User: The target is ribonuclease P protein component 2 from an Archaeoglobi archaeon: MKDERFRYLAIRIHSQEEIGEEEFARELWSSAYSLFGDLGVSRINLKLIRYSYPFAVVRCSHTSVEMLRSSLACMKEVNGKELCVQVLGISGTIKTAIEKFIQKRLSELGKAENHMSS
The starting design is a 70-residue minibinder: QKKREEIEAKLKDLIETAKDMDDDFIVLVNIFRKLGKEDSLKSRKKLIDFLRRSNRFIRERLEEILKLAQ

Folding the sequences together gives this model.
Amino acid sequence: MKDERFRYLAIRIHSQEEIGEEEFARELWSSAYSLFGDLGVSRINLKLIRYSYPFAVVRCSHTSVEMLRSSLACMKEVNGKELCVQVLGISGTIKTAIEKFIQKRLSELGKAENHMSS
Amino acid sequence: QKKREEIEAKLKDLIETAKDMDDDFIVLVNIFRKLGKEDSLKSRKKLIDFLRRSNRFIRERLEEILKLAQ
């Protein structure tokens, strides 16, 4: 029996407008299909694990990290809303993706906002 | 002083963002090379579009930070 191994990409979405989870997911899959076709996309084993705009965690097979990163990089707009996706880090677990790359960035942004408020 | 700390944090964040986008560009170049599509018009358009978008995004954020600095 083959063991499946996954990687989790912590990402940040840069846009002037909030982008919804379903529209983001549809465009991500569309980008992947455009680049790699049906067989290629099936090899990615793509799944949106967490979504809390502007942050998300996206899963792929451990051998498909470059394919997923390329799919994210090629996303230029979602329903007329322009975006750029930043990959914050890559991890073998969801916990590390969230704690190391998303929570740390939120803490640093919260620190900056607190200084503004004081 | 607190305004200075805000500007520094935003600049640090922007530098990290630019580095991450540069890494994404390299990944994109490598995937097109692996696919044998590095010379295709479609692939070159996607690369150019990525560079234009990321550069514009970085410039716009930098302009916003500059306004905060007065």
């Amino acid at each position: 029996m083959k063991d499946e191994r996954f990687r989790y990409l912590a990402i940040r979405i840069h846009s002037q407008e909030e982008i919804g989870e379903e529209e983001f997911a549809r465009e991500l899959w569309s980008s992947a299909y455009s680049l790699f076709g049906d067989l290629g996309v099936s090899r990615i084993n793509l799944k949106l694990i967490r979504y809390s705009y502007p942050f998300a965690v996206v899963r792929c097979s451990h051998t498909s990290v470059e394919m997923l990163r390329s799919s994210l990089a090629c996303m230029k707009e979602v329903n007329g809303k322009e975006l750029c996706v930043q990959v914050l880090g890559i991890s073998g677990t969801i916990k590390t993706a969230i704690e190391k790359f998303i929570q740390k960035r939120l803490s640093e942004l919260g620190k900056a906002e607190n200084h503004m408020s004081s | 002083q607190k305004k200075r700390e805000e500007i520094e944090a935003k600049l640090k964040d922007l530098i990290e963002t630019a580095k991450d986008m540069d890494d994404d560009f390299i990944v994109l170049v490598n995937i097109f090379r692996k696919l044998g599509k590095e010379d295709s018009l479609k692939s070159r358009k996607k690369l150019i579009d990525f560079l234009r978008r990321s550069n514009r995004f970085i410039r716009e954020r930098l302009e916003e930070i500059l306004k905060l600095a007065q």
Where do they meet?

Reply: Two binder helices lie across the target's strands and helices. The first runs from target Arg12, Gln86 and Arg105 to a largely hydrophobic patch around Leu35, Phe36 and Cys74. The second covers target His14, Ala73 and the loops holding Lys76 and Glu82. Every structure here, and every gain, loss or neutral effect, is a computed estimate rather than a measurement. Each mutant is compared with the reference, the best design so far.

User: What does p.Lys2Arg do to the binder?

Reply: Lys2, at the start of the first helix, has no lasting contact with the target. The mutant ranks level with the reference. Arginine keeps the positive charge and finds no partner either, so the starting design stays.

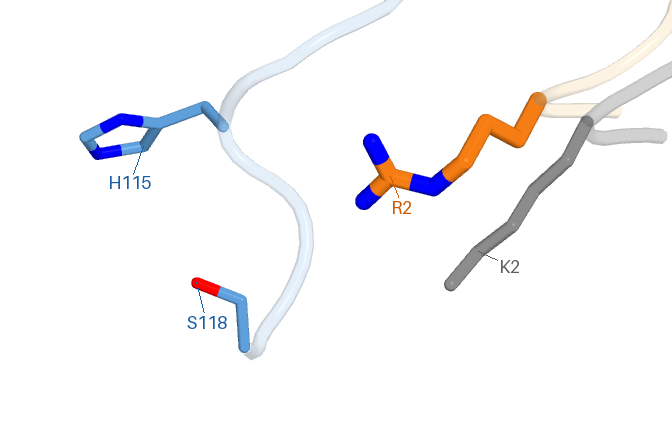
The binder's p.Lys2Arg near target His115 and Ser118, with the old side chain gray, the new one orange and target residues blue. Only one of the repeated predictions is pictured each time, with dashes for its possible hydrogen bonds; the description keeps to bonds found in a majority of the models.

User: And p.Arg56Lys, in the second helix?

Reply: Arg56 forms a salt bridge with target Glu82. The replacement is predicted to be tolerated. Lysine makes the same bridge, so the two basic side chains appear interchangeable here.

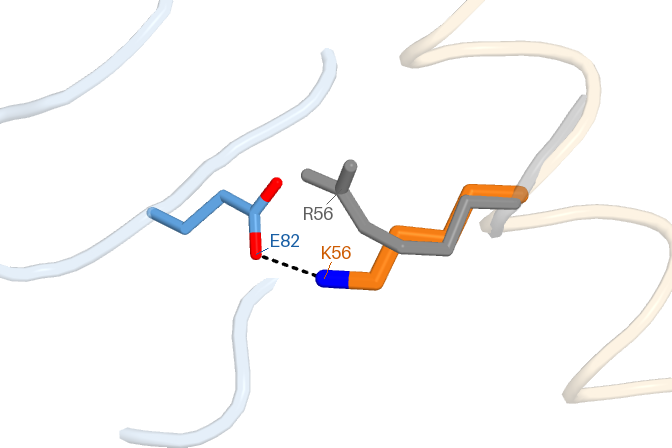
The p.Arg56Lys replacement beside target Glu82.

User: How does p.Asp20Gln fare?

Reply: Asp20, in the first helix, lies against target Gln86 and hydrogen-bonds to it. This mutant ranks lower. Glutamine keeps both interactions and reaches the backbone of target Val87, while binder Lys42 gains a hydrogen bond to target Ser34. However, binder Arg53 loses its bond to the backbone of target Leu83. The longer side chain may shift how the binder sits, and removing a negative charge near target Arg105 may also cost something.

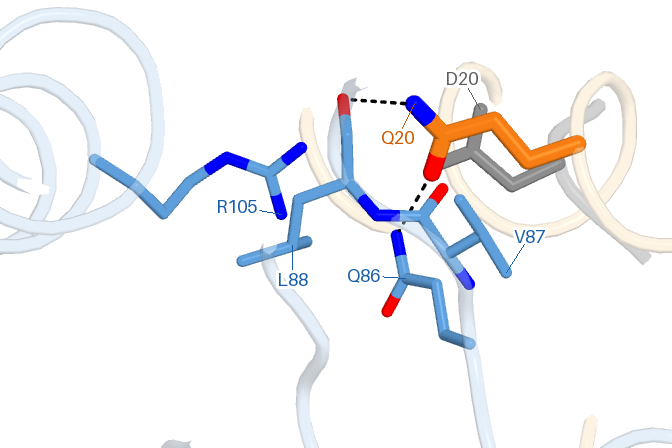
The p.Asp20Gln replacement among target Gln86, Val87, Leu88 and Arg105.

User: What about p.Glu5Asp?

Reply: Glu5, early in the first helix, only grazes target His115. The ranking is essentially unchanged. The shorter acid brushes target Ala112 instead, and neither contact seems substantial enough to matter.

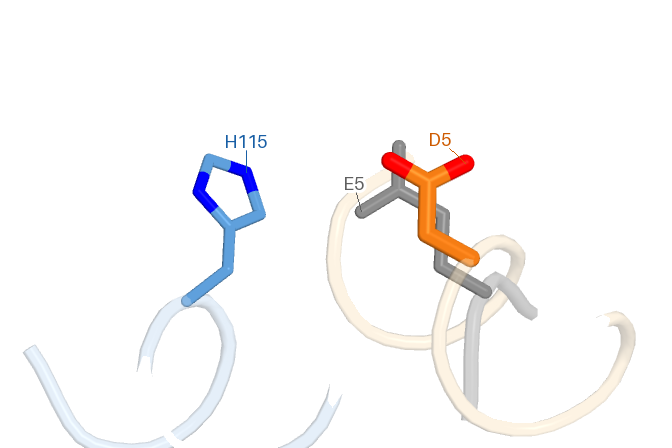
The p.Glu5Asp replacement near target His115.

User: What happens with p.Ile31Met?

Reply: Ile31, in the first helix, nestles against target Phe36, Glu66 and Ser70. The replacement is predicted to improve binding, and this mutant becomes the reference. Methionine keeps all three neighbors and adds target Met67, while binder Asp24 now rests against target Val87. A longer, flexible, unbranched side chain probably fills this partly hydrophobic recess better than isoleucine does.

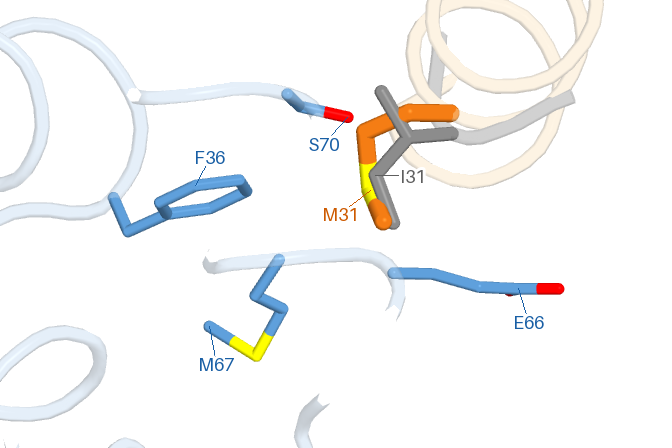
The p.Ile31Met replacement with target Phe36, Glu66, Met67 and Ser70.

User: With Met31 in place, what does p.Lys37Ala do?

Reply: Lys37 sits in the loop between the binder's helices and just skims target Leu35. The effect is predicted to be neutral. Alanine makes no consistent contact, which suggests that the lysine contributes little to the interface.

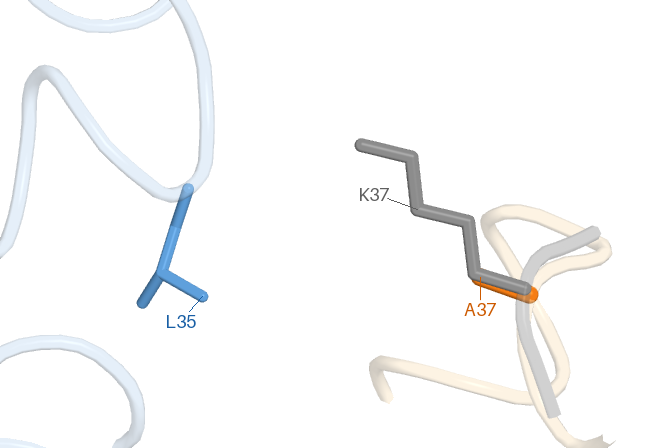
The p.Lys37Ala replacement near target Leu35.

User: And p.Glu16Leu?

Reply: Glu16, in the first helix, forms a salt bridge with target Arg105 in the starting model, but in the current reference it hardly reaches Arg105 or Gln86. The mutant ranks about the same. Leucine leans on target Arg105, apparently trading a marginal polar contact for packing of similar worth.

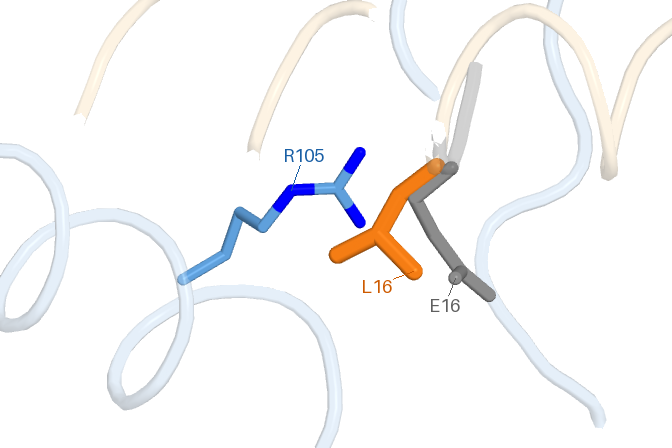
The p.Glu16Leu replacement beside target Arg105.

User: How about p.Lys2His?

Reply: In the current reference, Lys2 rests against target His115. Histidine is predicted to be tolerated. It touches the same residue, and with arginine also neutral, this tip of the binder seems indifferent to these changes in shape and charge.

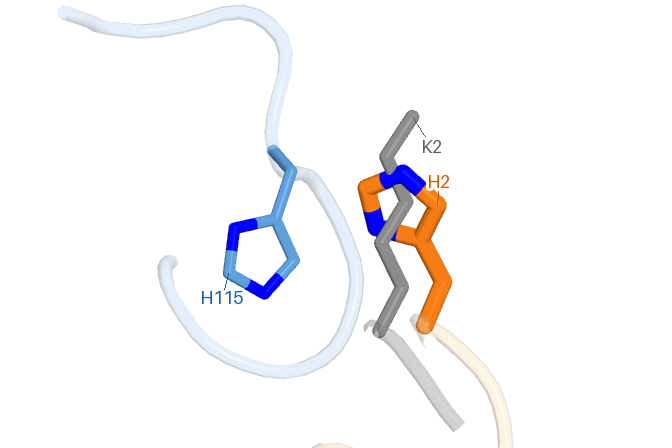
The p.Lys2His replacement beside target His115.

User: What comes of reversing a charge with p.Glu6Lys?

Reply: Glu6, in the first helix, lies against target Met116. The ranking hardly moves. Lysine contacts target Ala112 instead. Neither side chain forms a salt bridge with the target, which may explain why the sign of the charge matters so little.

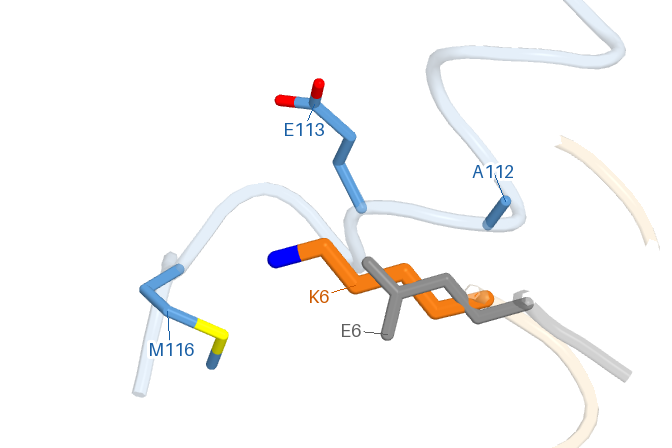
The p.Glu6Lys replacement with target Ala112, Glu113 and Met116.

User: What does p.Phe50Tyr do?

Reply: Phe50, in the second helix, covers target Ala73. This mutant ranks alongside the reference. Tyrosine covers the same residue, so the ring presumably does the work, and the added hydroxyl finds no target partner.

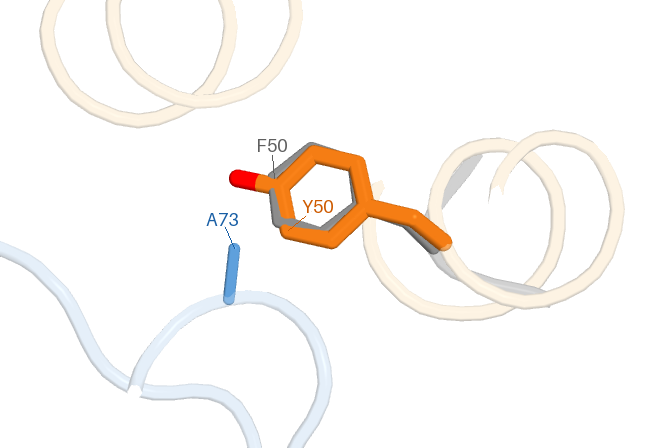
The p.Phe50Tyr replacement beside target Ala73.

User: And the same replacement further along that helix, p.Phe57Tyr?

Reply: Phe57 sits against target His14. No appreciable change in binding is predicted. Tyrosine keeps the packing and adds a hydrogen bond to that histidine. Such a bond may only repay the cost of taking the polar groups out of water.

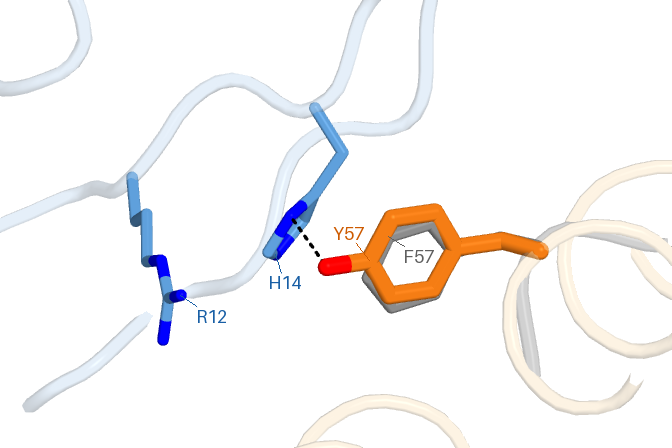
The p.Phe57Tyr replacement with target Arg12 and His14.

User: What about p.Arg56Val?

Reply: This removes the arginine that pairs with target Glu82. The replacement is predicted to be tolerated. Valine makes no lasting target contact, but binder Phe57 gains packing against target Ser15, Leu83 and Cys84. Either the salt bridge is worth little or the neighboring ring makes up for it.

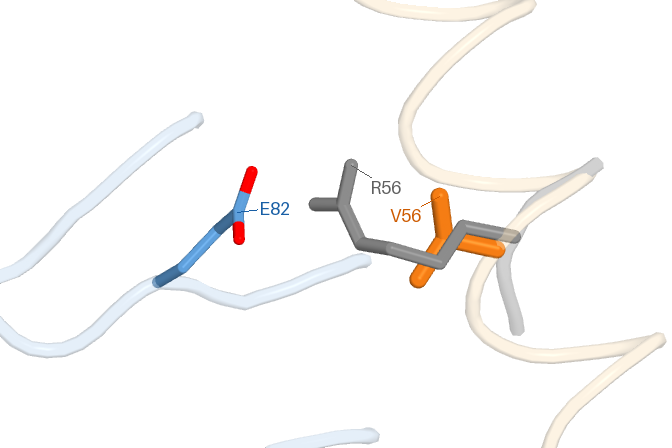
The p.Arg56Val replacement near target Glu82.

User: How does p.Leu35Ile fare?

Reply: The binder's Leu35, late in the first helix, touches target Phe36. The mutant ranks neither higher nor lower. Isoleucine loses steady contact with the target, while binder Lys10 gains a distant salt bridge with target Glu113. Direct packing on Phe36 thus looks dispensable here, at least when the side chain stays hydrophobic.

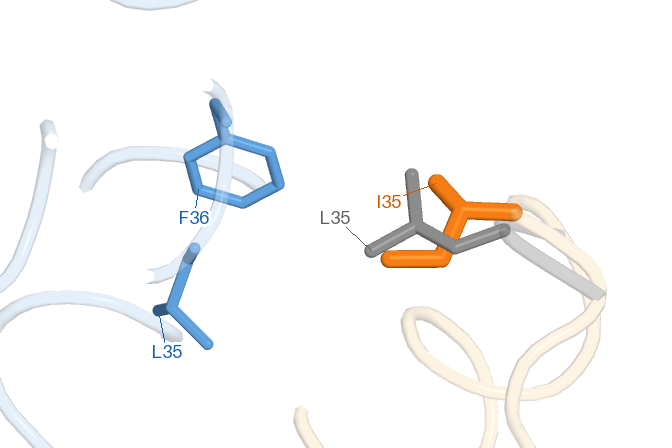
The binder's p.Leu35Ile with target Leu35 and Phe36.

User: What happens with p.Thr17Arg?

Reply: Thr17, in the first helix, fits against target Gln86 and hydrogen-bonds to it. Arginine is predicted to impair binding, so the reference stands. It still touches Gln86, but its hydrogen bond goes to target His14, which it also lies against. Binder Asp24 loses its packing on target Val87, and binder Arg53 its bond to the backbone of target Leu83. A bulky cation near target Arg12 probably suits this spot poorly and disturbs the surrounding fit.

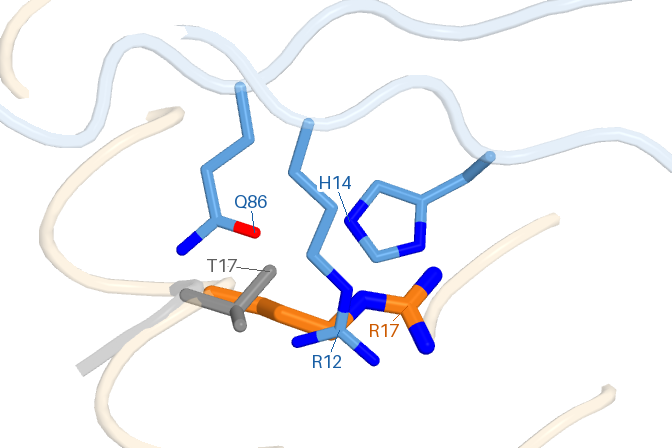
The p.Thr17Arg replacement with target Arg12, His14 and Gln86.

User: And p.Glu16Tyr?

Reply: Glu16 has only glancing contact with target Gln86 and Arg105. The predicted effect is neutral. Tyrosine skims the same pair. Since acidic, aliphatic and aromatic side chains rank alike, this position probably lies on the rim of the interface.

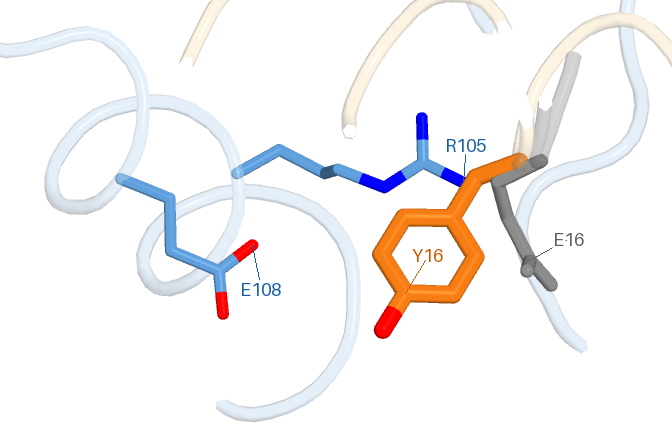
The p.Glu16Tyr replacement near target Arg105 and Glu108.

User: What does p.Met21Phe do?

Reply: Met21, in the first helix, lies on target His14 and Cys84. This replacement is predicted to be advantageous, and the mutant, which also carries Met31, becomes the reference. Phenylalanine keeps both contacts and extends to target Gln86. Binder Phe50 and Arg53 now also touch target Cys84, and binder Arg56 hydrogen-bonds to target Gln16. The broad, rigid ring likely covers the strand surface more fully and helps the second helix settle beside it.

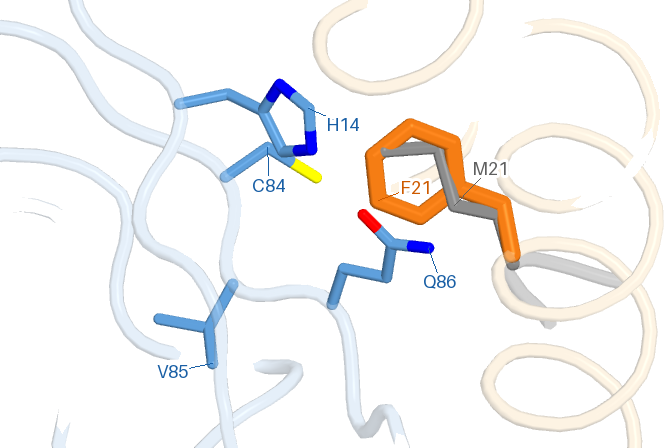
The p.Met21Phe replacement with target His14, Cys84, Val85 and Gln86.

User: On that background, how does p.Glu60Leu do?

Reply: Glu60, in the second helix, rests on target Gln16 and shares a hydrogen bond with it. The mutant ranks about level with the reference. Leucine keeps the packing without the bond, suggesting that this polar link to a target loop adds little.

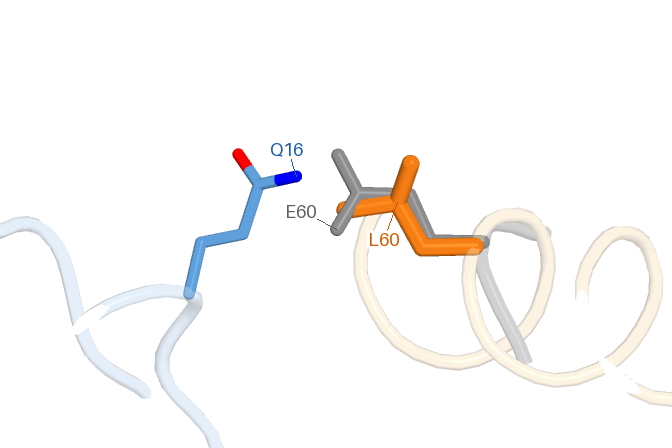
The p.Glu60Leu replacement beside target Gln16.

User: What about p.Val27His?

Reply: Val27, in the first helix, sits against target Glu66 and Arg69. Histidine is predicted to be tolerated. It keeps both contacts and hydrogen-bonds to Glu66, but binder Lys34 loses its salt bridge with that same glutamate. Elsewhere, binder Lys2 touches target Met116, and binder Asp49 comes close to the like-charged target Glu82. The gains and losses plausibly cancel.

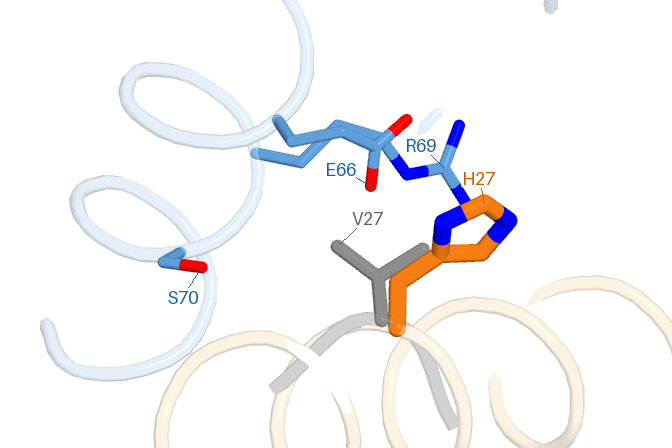
The p.Val27His replacement with target Glu66, Arg69 and Ser70.

User: And p.Leu35Asp?

Reply: The binder's Leu35 still lies against target Phe36. This replacement is predicted to be damaging. Aspartate scarcely reaches the ring, and other contacts disappear: binder Asp20's salt bridge with target Arg105, binder Phe21's packing on target His14, and binder Asp24's hydrogen bond to the backbone of target Val87. Isoleucine loses the Phe36 contact without penalty, so the likelier cause is a charge beside a hydrophobic patch, perhaps compounded by aspartate's poor fit in helices.

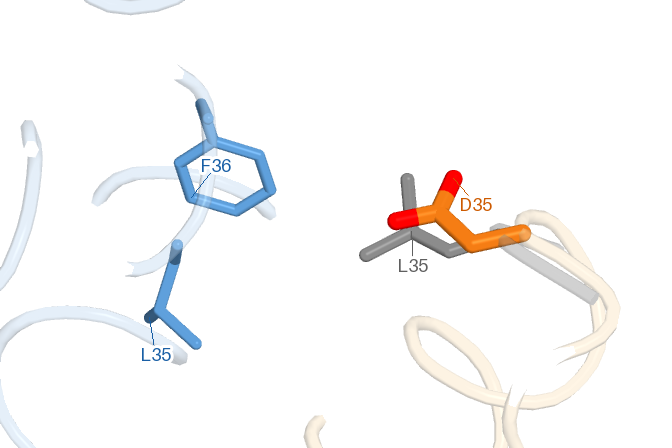
The binder's p.Leu35Asp with target Leu35 and Phe36.

User: Which design comes out best overall?

Reply: The one carrying p.Ile31Met and p.Met21Phe, with none of the neutral replacements retained. It ranks higher than the starting design, and its interface is predicted with confidence.
Its sequence is: QKKREEIEAKLKDLIETAKDFDDDFIVLVNMFRKLGKEDSLKSRKKLIDFLRRSNRFIRERLEEILKLAQ

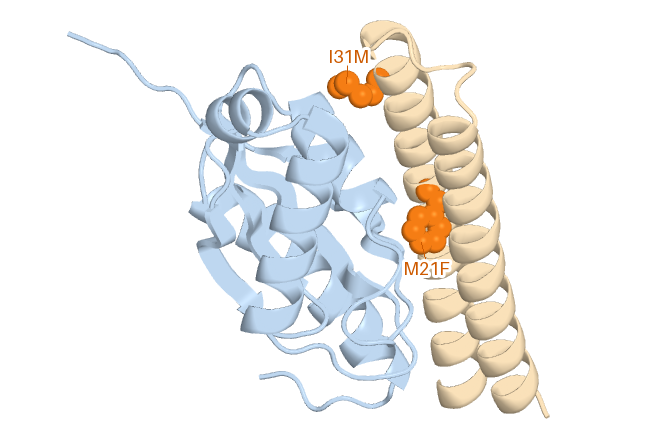
The whole final complex, with the target pale blue, the binder pale orange and the side chains of p.Met21Phe and p.Ile31Met as orange spheres.

User: So what does this target want from a binder?

Reply: The predictions favor fuller hydrophobic packing at two binder positions: an aromatic ring at 21, over target His14, Cys84 and Gln86, and a long, flexible side chain at 31, reaching target Phe36 and Met67. Between the target's strands and the binder's first helix, they favor the compact polar residues Thr17 and Asp20, both bonded to target Gln86. Binder position 35 does well with leucine or isoleucine, and 50 and 57 accept phenylalanine or tyrosine.

The modelled interface also includes binder Asp13 and Asp24 paired with target Arg12 and Arg69, binder Leu28 and Phe32 on the hydrophobic patch, and binder Arg53 bonded to the target backbone, though no mutant tests these directly. Binder positions 2, 5, 6, 16, 27, 37, 56 and 60 tolerate the replacements tried, and an extra hydrogen bond alone does not ensure a higher rank. The predictions argue against a bulky cation at 17, trading the short acid at 20 for a longer neutral amide, and placing an acid at 35 beside target Phe36.